# Fitting a nanobody to a tautomerase-like protein

The surface this nanobody covers is the end of a helix and the loops beside it, a mix of acidic side chains, nonpolar patches and exposed backbone. It belongs to a 4-oxalocrotonate tautomerase-like domain-containing protein from Photorhabdus. All structures and outcomes here are computed predictions, plausible but never measured.

Target sequence: MPIIEYLSLEPAPPEAFLKTICDRIQVILQLAPNHVWSFWHPIDPACFFKPDWETASASAPLVKIRCKSTYSNQAVQDIITCVANGIVEVFGVNRDEIYIVVDRVHPDHLFVRGQLWSQ

Starting nanobody: EVQLVESGGGLVQPGGSLRLSCAASGFTFSDYAMYWVRQAPGKGLEWVATIIYNGSKQYYVDSVKGRFTISRDNAKKSLYLQMNSLRAEDTAVYYCARPGFDNGRVDNLLEALHYRGQGTLVTVSS

Computed backbone of the complex, before any changes:
Amino acid sequence: MPIIEYLSLEPAPPEAFLKTICDRIQVILQLAPNHVWSFWHPIDPACFFKPDWETASASAPLVKIRCKSTYSNQAVQDIITCVANGIVEVFGVNRDEIYIVVDRVHPDHLFVRGQLWSQ
Amino acid sequence: EVQLVESGGGLVQPGGSLRLSCAASGFTFSDYAMYWVRQAPGKGLEWVATIIYNGSKQYYVDSVKGRFTISRDNAKKSLYLQMNSLRAEDTAVYYCARPGFDNGRVDNLLEALHYRGQGTLVTVSS
């Protein structure tokens, strides 16, 4: 189950954004409904330092993704691409400013559905 | 169907002003960043300005900073470009644009701007 966190100077995304991106990922990965979660974390400007790499590009949210270690490399790349495209749709031409990191969850390090997850 | 219709272009003297408008339909306007891009005669497309979905942030190519102002009215589904202190180098067809990804790789900024209107011509000449 992918979990997507956005850190942004904007207090909120567009109304349907979080659900729309999760729905696209669900389709791409052929997951059951409600198996993709996301959270928007507004950041106080005084606590934020992420200068643009290009002088003309908009600053994009920082994205952190957790997913199980059993997802294929192709599945992880598909999640990253889907999220990046969604950010371009909302924030415009800041594809070069988008940073997405994926951390893989070890089988013994996840509690879900009432128990420790094991492969 | 996504539609973008630009207006407000014309002939103007150097130092003059114009206000471009873009009427959007066929999509939830307030969900998308919007752009102005331009194409000078015999040249490729150049990015001019971006405004994010809620209008709170705007970005400009260096050559127009301090002279051009992008704005949007989400209630009216309209995008605007106020152009002041116009120069001959600003002569171009101006396009309203929205991001879209139909297929393929996007190697540069302008290829992500799949949806564009017909354009409006701005001519700056004495």

Numbering runs sequentially along each chain, not by an antibody scheme. Each step alters the baseline, the best design so far.

## Step 1: A33E

Would A33E, in CDR1, tighten or loosen the predicted grip? Loosen it greatly. The binder's Ala33 rests against target Phe91 and forms backbone hydrogen bonds with Glu89 and Val90. With glutamate, the model finds no reliable pose, probably because a long, charged side chain cannot fit where the backbones meet.

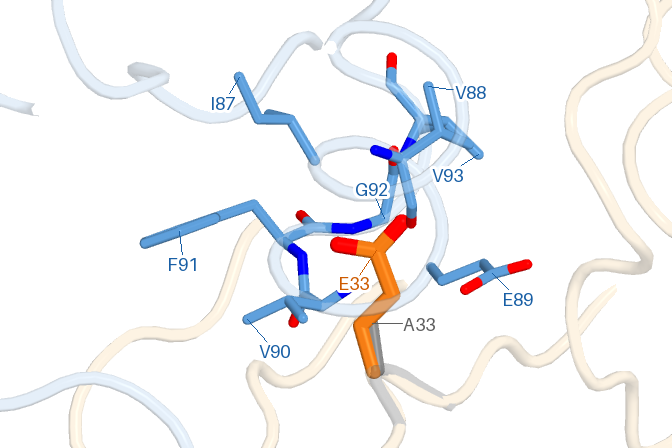
A33E overlaid on the earlier pose near target Glu89, Val90 and Phe91, with the old side chain gray, the new one orange and target residues blue. Dashes in these pictures mark polar contacts in a single prediction; the text follows the consensus of the predictions, so the two can differ.

## Step 2: Y35W, I52Y and L109Y

How does a variant with Y35W, I52Y and L109Y stack up against the baseline? Behind it, in predicted binding. Trp35 keeps the hydrogen bond to target Gly92, Tyr52 adds one to the target's Ser59 backbone, and Tyr109 grazes target Asn94. However, the binder's Tyr53 loses its backbone bond to target Val90, which may outweigh the gains. No single change can be blamed.

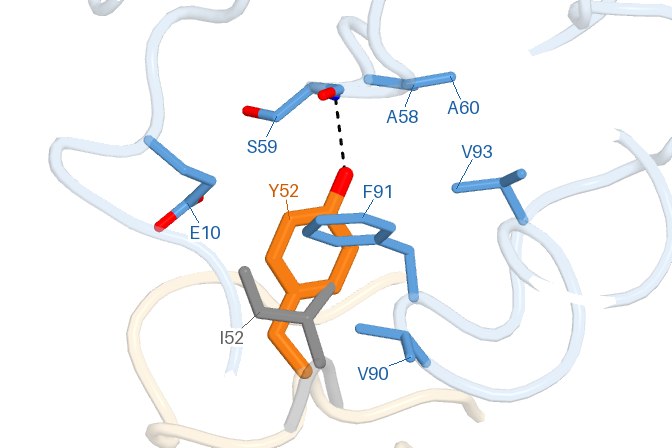
I52Y beside target Glu10, Ser59, Phe91 and Val93.

## Step 3: K57N

How does K57N, in CDR2, compare in expected affinity? It closely matches the baseline. Lys57 only brushes target Glu10, while asparagine hydrogen-bonds to it. The extra bond brings no clear benefit, and lysine stays.

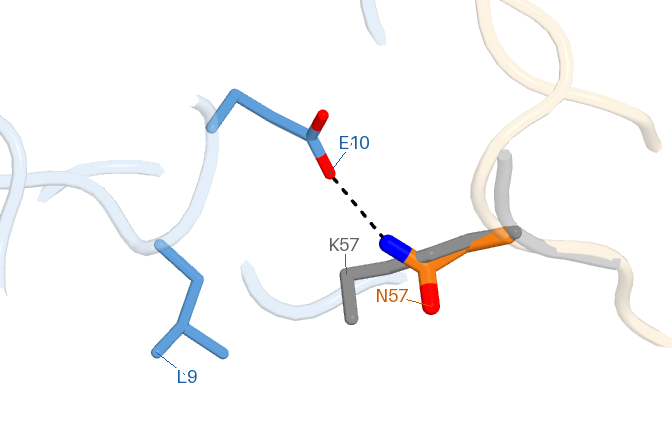
K57N beside target Leu9 and Glu10.

## Step 4: A33V

Would A33V bind better or worse? Far worse, the model predicts. Alanine's close fit against target Glu89, Val90 and Phe91 gives way to an uncertain pose. Valine is uncharged and only modestly larger, which suggests that bulk alone is enough to cause trouble.

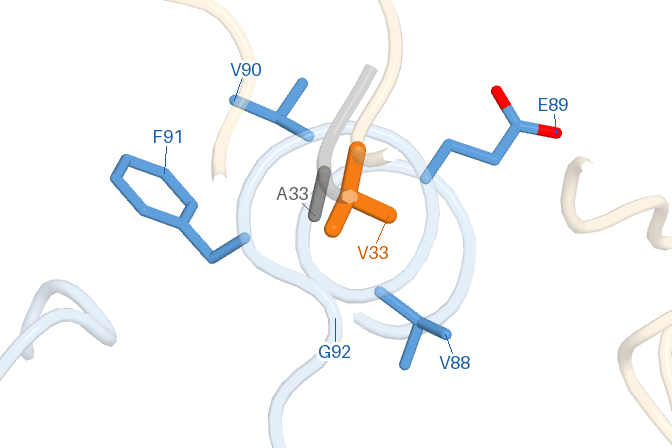
A33V beside target Val88 through Gly92.

## Step 5: P99G

Does P99G, in CDR3, strengthen or weaken the modelled complex? It does neither. Proline lies against target Val88 and Glu89, whereas glycine makes no lasting contact, so that packing seems dispensable here. The baseline keeps proline.

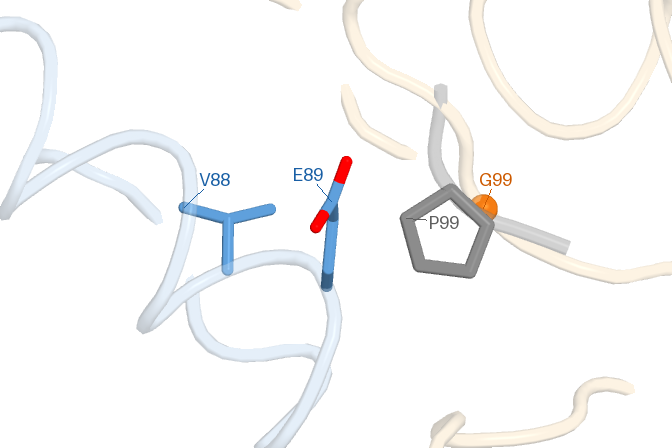
P99G beside target Val88 and Glu89.

## Step 6: K57H

Does K57H help, hurt or make no difference? It helps predicted binding and joins the baseline. Where lysine hardly reaches target Glu10, histidine hydrogen-bonds to it and leans on Ser59. The binder's Val106 also meets target Arg95. Since asparagine bonds to Glu10 without a gain, the added packing is the likelier explanation.

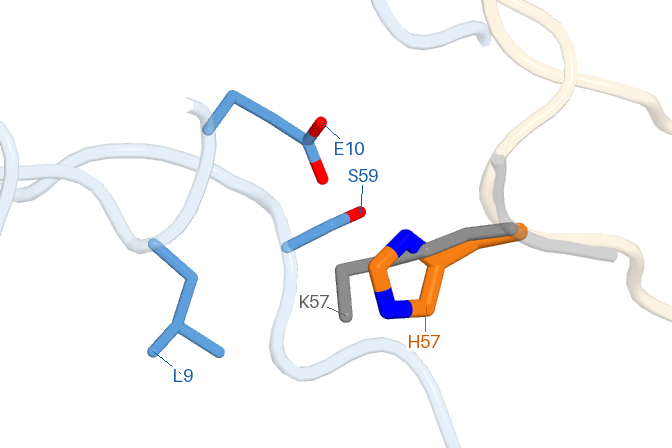
K57H beside target Leu9, Glu10 and Ser59.

## Step 7: Y53F

Would Y53F, in CDR2, tighten or loosen the grip? Loosen it, by prediction. Tyr53 nestles among target Pro13, Pro14, Val90 and Phe91 and hydrogen-bonds to the Ala12 backbone. Phenylalanine loses that bond and the Phe91 contact, suggesting that the hydroxyl anchors the ring.

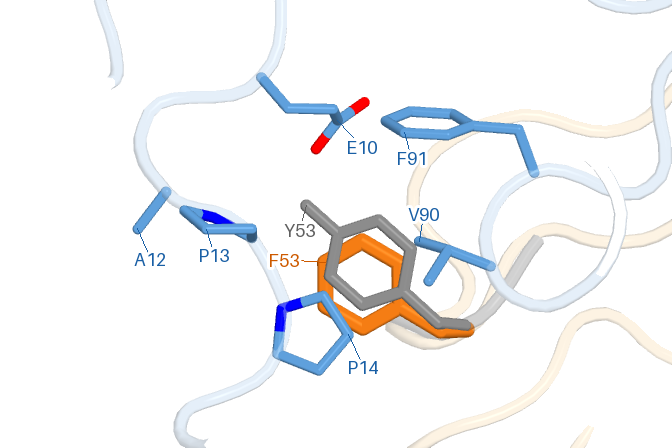
Y53F among target Ala12, Pro13, Pro14, Val90 and Phe91.

## Step 8: A33M

Where does A33M stand against the baseline? Far behind in computed binding, with no dependable pose. Even a flexible, nonpolar side chain appears too large to preserve alanine's backbone pairing with target Glu89 and Val90.

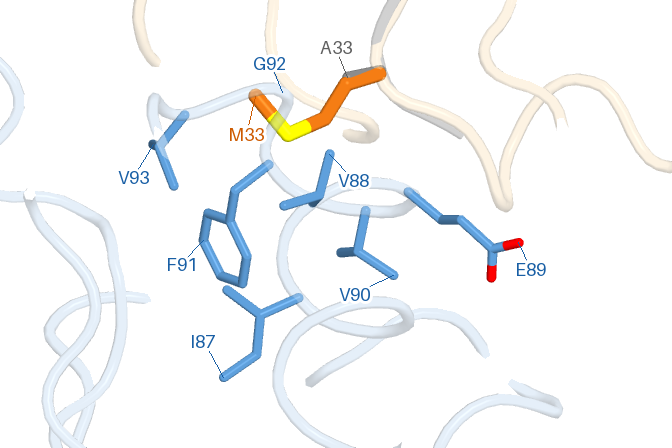
A33M overlaid on the earlier pose near target Ile87 through Val93.

## Step 9: P99S

How does P99S compare in predicted affinity? It falls short. Proline's packing against target Glu89 dwindles to a faint touch, although the binder's Phe101 gains contact with target Arg24. Glycine gave up packing at no clear cost on the earlier baseline, so the contacts do not readily explain this loss.

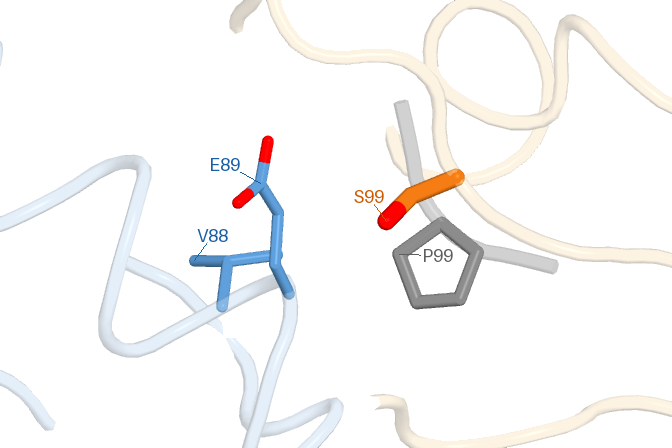
P99S beside target Val88 and Glu89.

## Step 10: A33K, I52W and H57A

Would A33K, I52W and H57A together bind better or worse? Far worse, in the model, which cannot place the binder with confidence. The original residues touch target Glu10, Ser59 and the helix end. Crowding by Lys33 would fit the earlier results, but the other changes may contribute.

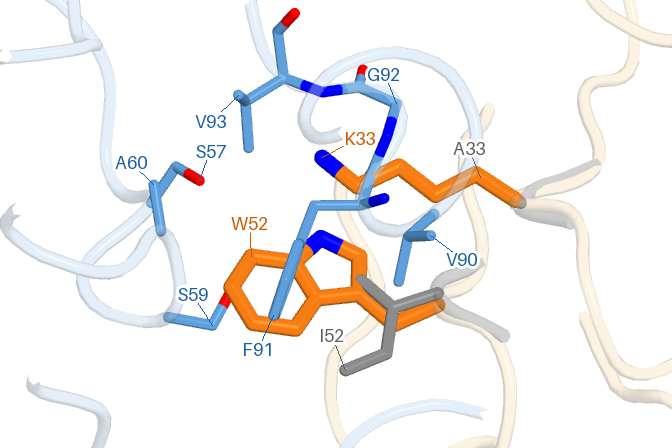
I52W and A33K overlaid on the earlier pose near target Ser59, Val90, Phe91 and Val93.

## Step 11: Y59F

Does Y59F, in CDR2, strengthen or weaken the predicted complex? It weakens it sharply. In this baseline, Tyr59 touches target Ala56 and Ser57 and hydrogen-bonds to Ser57 and Ser59. Phenylalanine keeps only the Ser57 packing, the pose shifts, and contacts with target Gly92 and Arg95 are lost. A ring at this spot may need its hydroxyl to suit the polar loop.

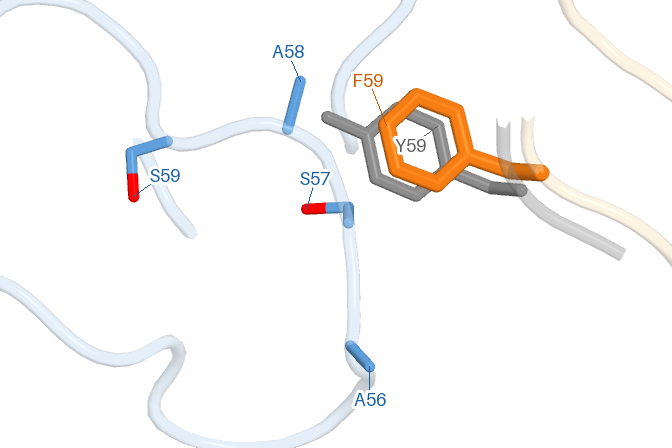
Y59F beside target Ala56 through Ser59.

## Step 12: F101N

Is F101N, in CDR3, helpful, harmful or neutral? Very harmful to predicted binding. Phe101 lies across Asn85 and Glu89 on the target helix, and asparagine leaves no convincing pose. A small polar group probably cannot replace the ring's broad face.

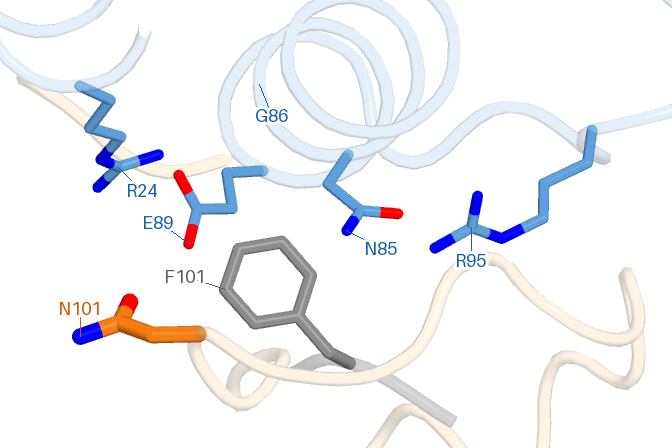
F101N overlaid on the earlier pose near target Arg24, Asn85 and Glu89.

## Step 13: Y35L, S56N and Y59T

Would Y35L, S56N and Y59T tighten or loosen the modelled grip? Tighten it, and all three enter the baseline. Leu35 lets go of target Gly92, Thr59 releases the target's serine-bearing loop, and Asn56 retains serine's hydrogen bond to target Glu10.

Meanwhile, the binder's Leu109 settles against target Gly92 and Asn94, making a backbone hydrogen bond to the latter. Removing bulky rings may let CDR3 come closer, though no one change can take the credit. Tyr59's bonds are evidently dispensable in this combination.

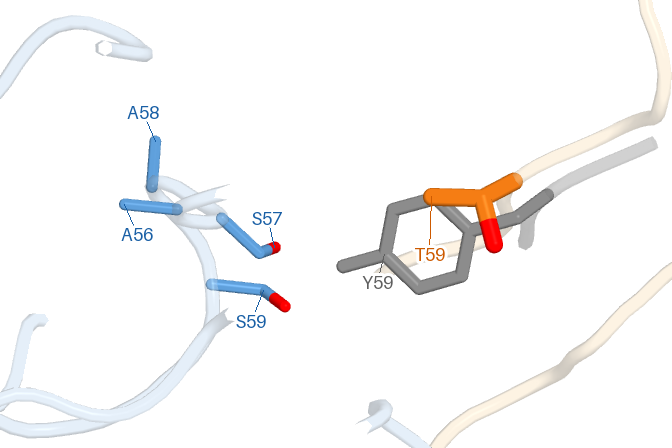
Y59T beside target Ala56 through Ser59.

## Step 14: Y32N, A33L and L109T

How do Y32N, A33L and L109T measure up to the baseline? Far behind in predicted binding, with no trustworthy pose. In the baseline, Tyr32 and Ala33 hold the target's helix end, while Leu109 covers target Gly92 through Asn94. Enlarging Ala33 is again a suspect, but lost packing at the other positions could matter too.

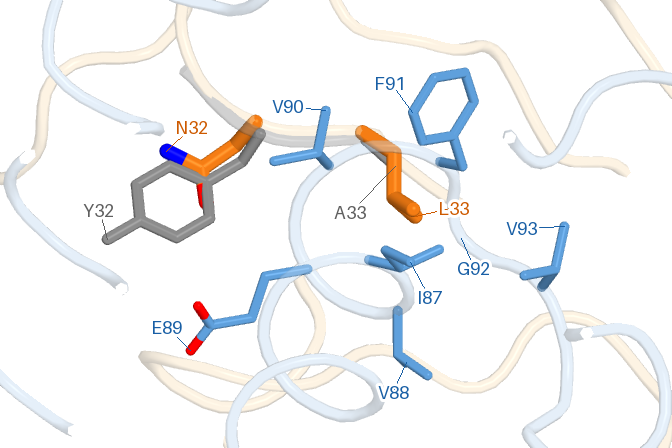
A33L and Y32N overlaid on the earlier pose near target Ile87 through Val93.

## Step 15: N56S, H57R and P99D

How does a variant with N56S, H57R and P99D compare in expected affinity? It falls far short. Ser56 still bonds to target Glu10, but Arg57 only skims the Ser59 loop that histidine rests on, and Asp99 loses proline's contacts with target Val88 and Glu89. The pose shifts, costing the binder's Phe101 and Leu109 some packing. Repulsion between Asp99 and target Glu89 is one possible cause.

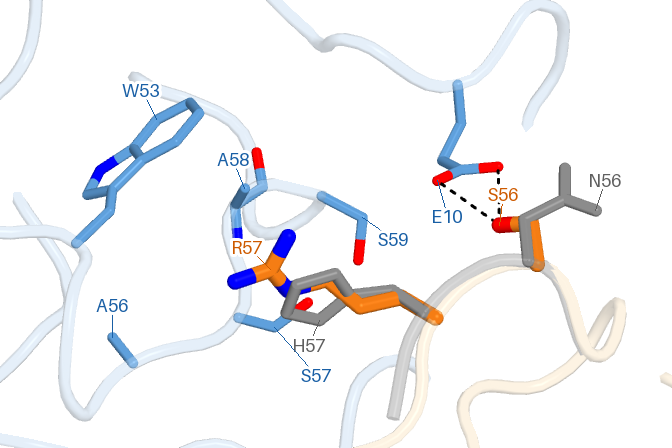
H57R and N56S near target Glu10, Ala56, Ala58 and Ser59.

## Step 16: Y53I

Would Y53I bind better or worse? Far worse, by prediction, and no reliable pose emerges. Isoleucine lacks both the ring and the hydroxyl with which tyrosine bridges the target's Ala12 loop and helix end, which may explain why it fares worse than phenylalanine.

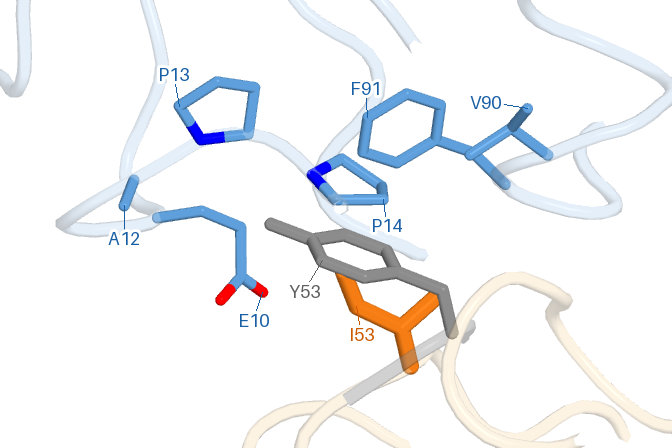
Y53I overlaid on the earlier pose near target Ala12, Pro13, Pro14 and Val90.

## Step 17: R105S

Does R105S, in CDR3, strengthen or weaken the computed complex? Neither, so arginine stays. Arg105 merely grazes target Arg95, and serine brushes Thr81, Asn85 and Arg95. The binder's Gly104 gains a backbone hydrogen bond to target Asn85, without evident benefit.

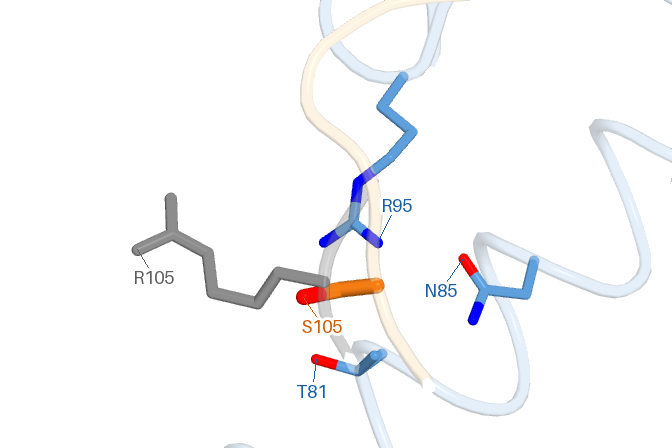
R105S near target Thr81, Asn85 and Arg95.

## What this target wants

The best design comes from step 13 and carries Y35L, S56N, K57H and Y59T. It is predicted to bind far better than the starting nanobody.

Final sequence: EVQLVESGGGLVQPGGSLRLSCAASGFTFSDYAMLWVRQAPGKGLEWVATIIYNGNHQTYVDSVKGRFTISRDNAKKSLYLQMNSLRAEDTAVYYCARPGFDNGRVDNLLEALHYRGQGTLVTVSS

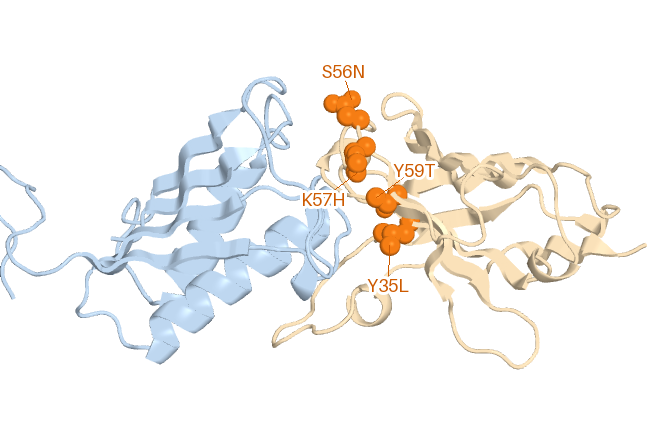
The final complex, with the target pale blue, the binder pale orange and side chains that differ from the start as orange spheres.

The predictions favor a binder that presses its backbone against the target's helix end at Glu89 and Val90. They call for a small alanine at binder position 33, a tyrosine at 53 to bridge helix and loop, and a phenylalanine at 101 to cover the helix. Around this core, the binder's polar Asn54 and Asn56 hydrogen-bond to target Glu10, Ile52 rests on target Glu10 and Phe91, His57 meets target Ser59, and Leu109 covers target Gly92 through Asn94.

Leucine at binder position 35 and threonine at 59 are favored alongside Asn56, though untested separately, and position 105 tolerates serine. The predictions argue against enlarging Ala33, removing the ring at 53 or 101, swapping tyrosine for phenylalanine at 53 or 59, and placing serine, or possibly aspartate, at 99.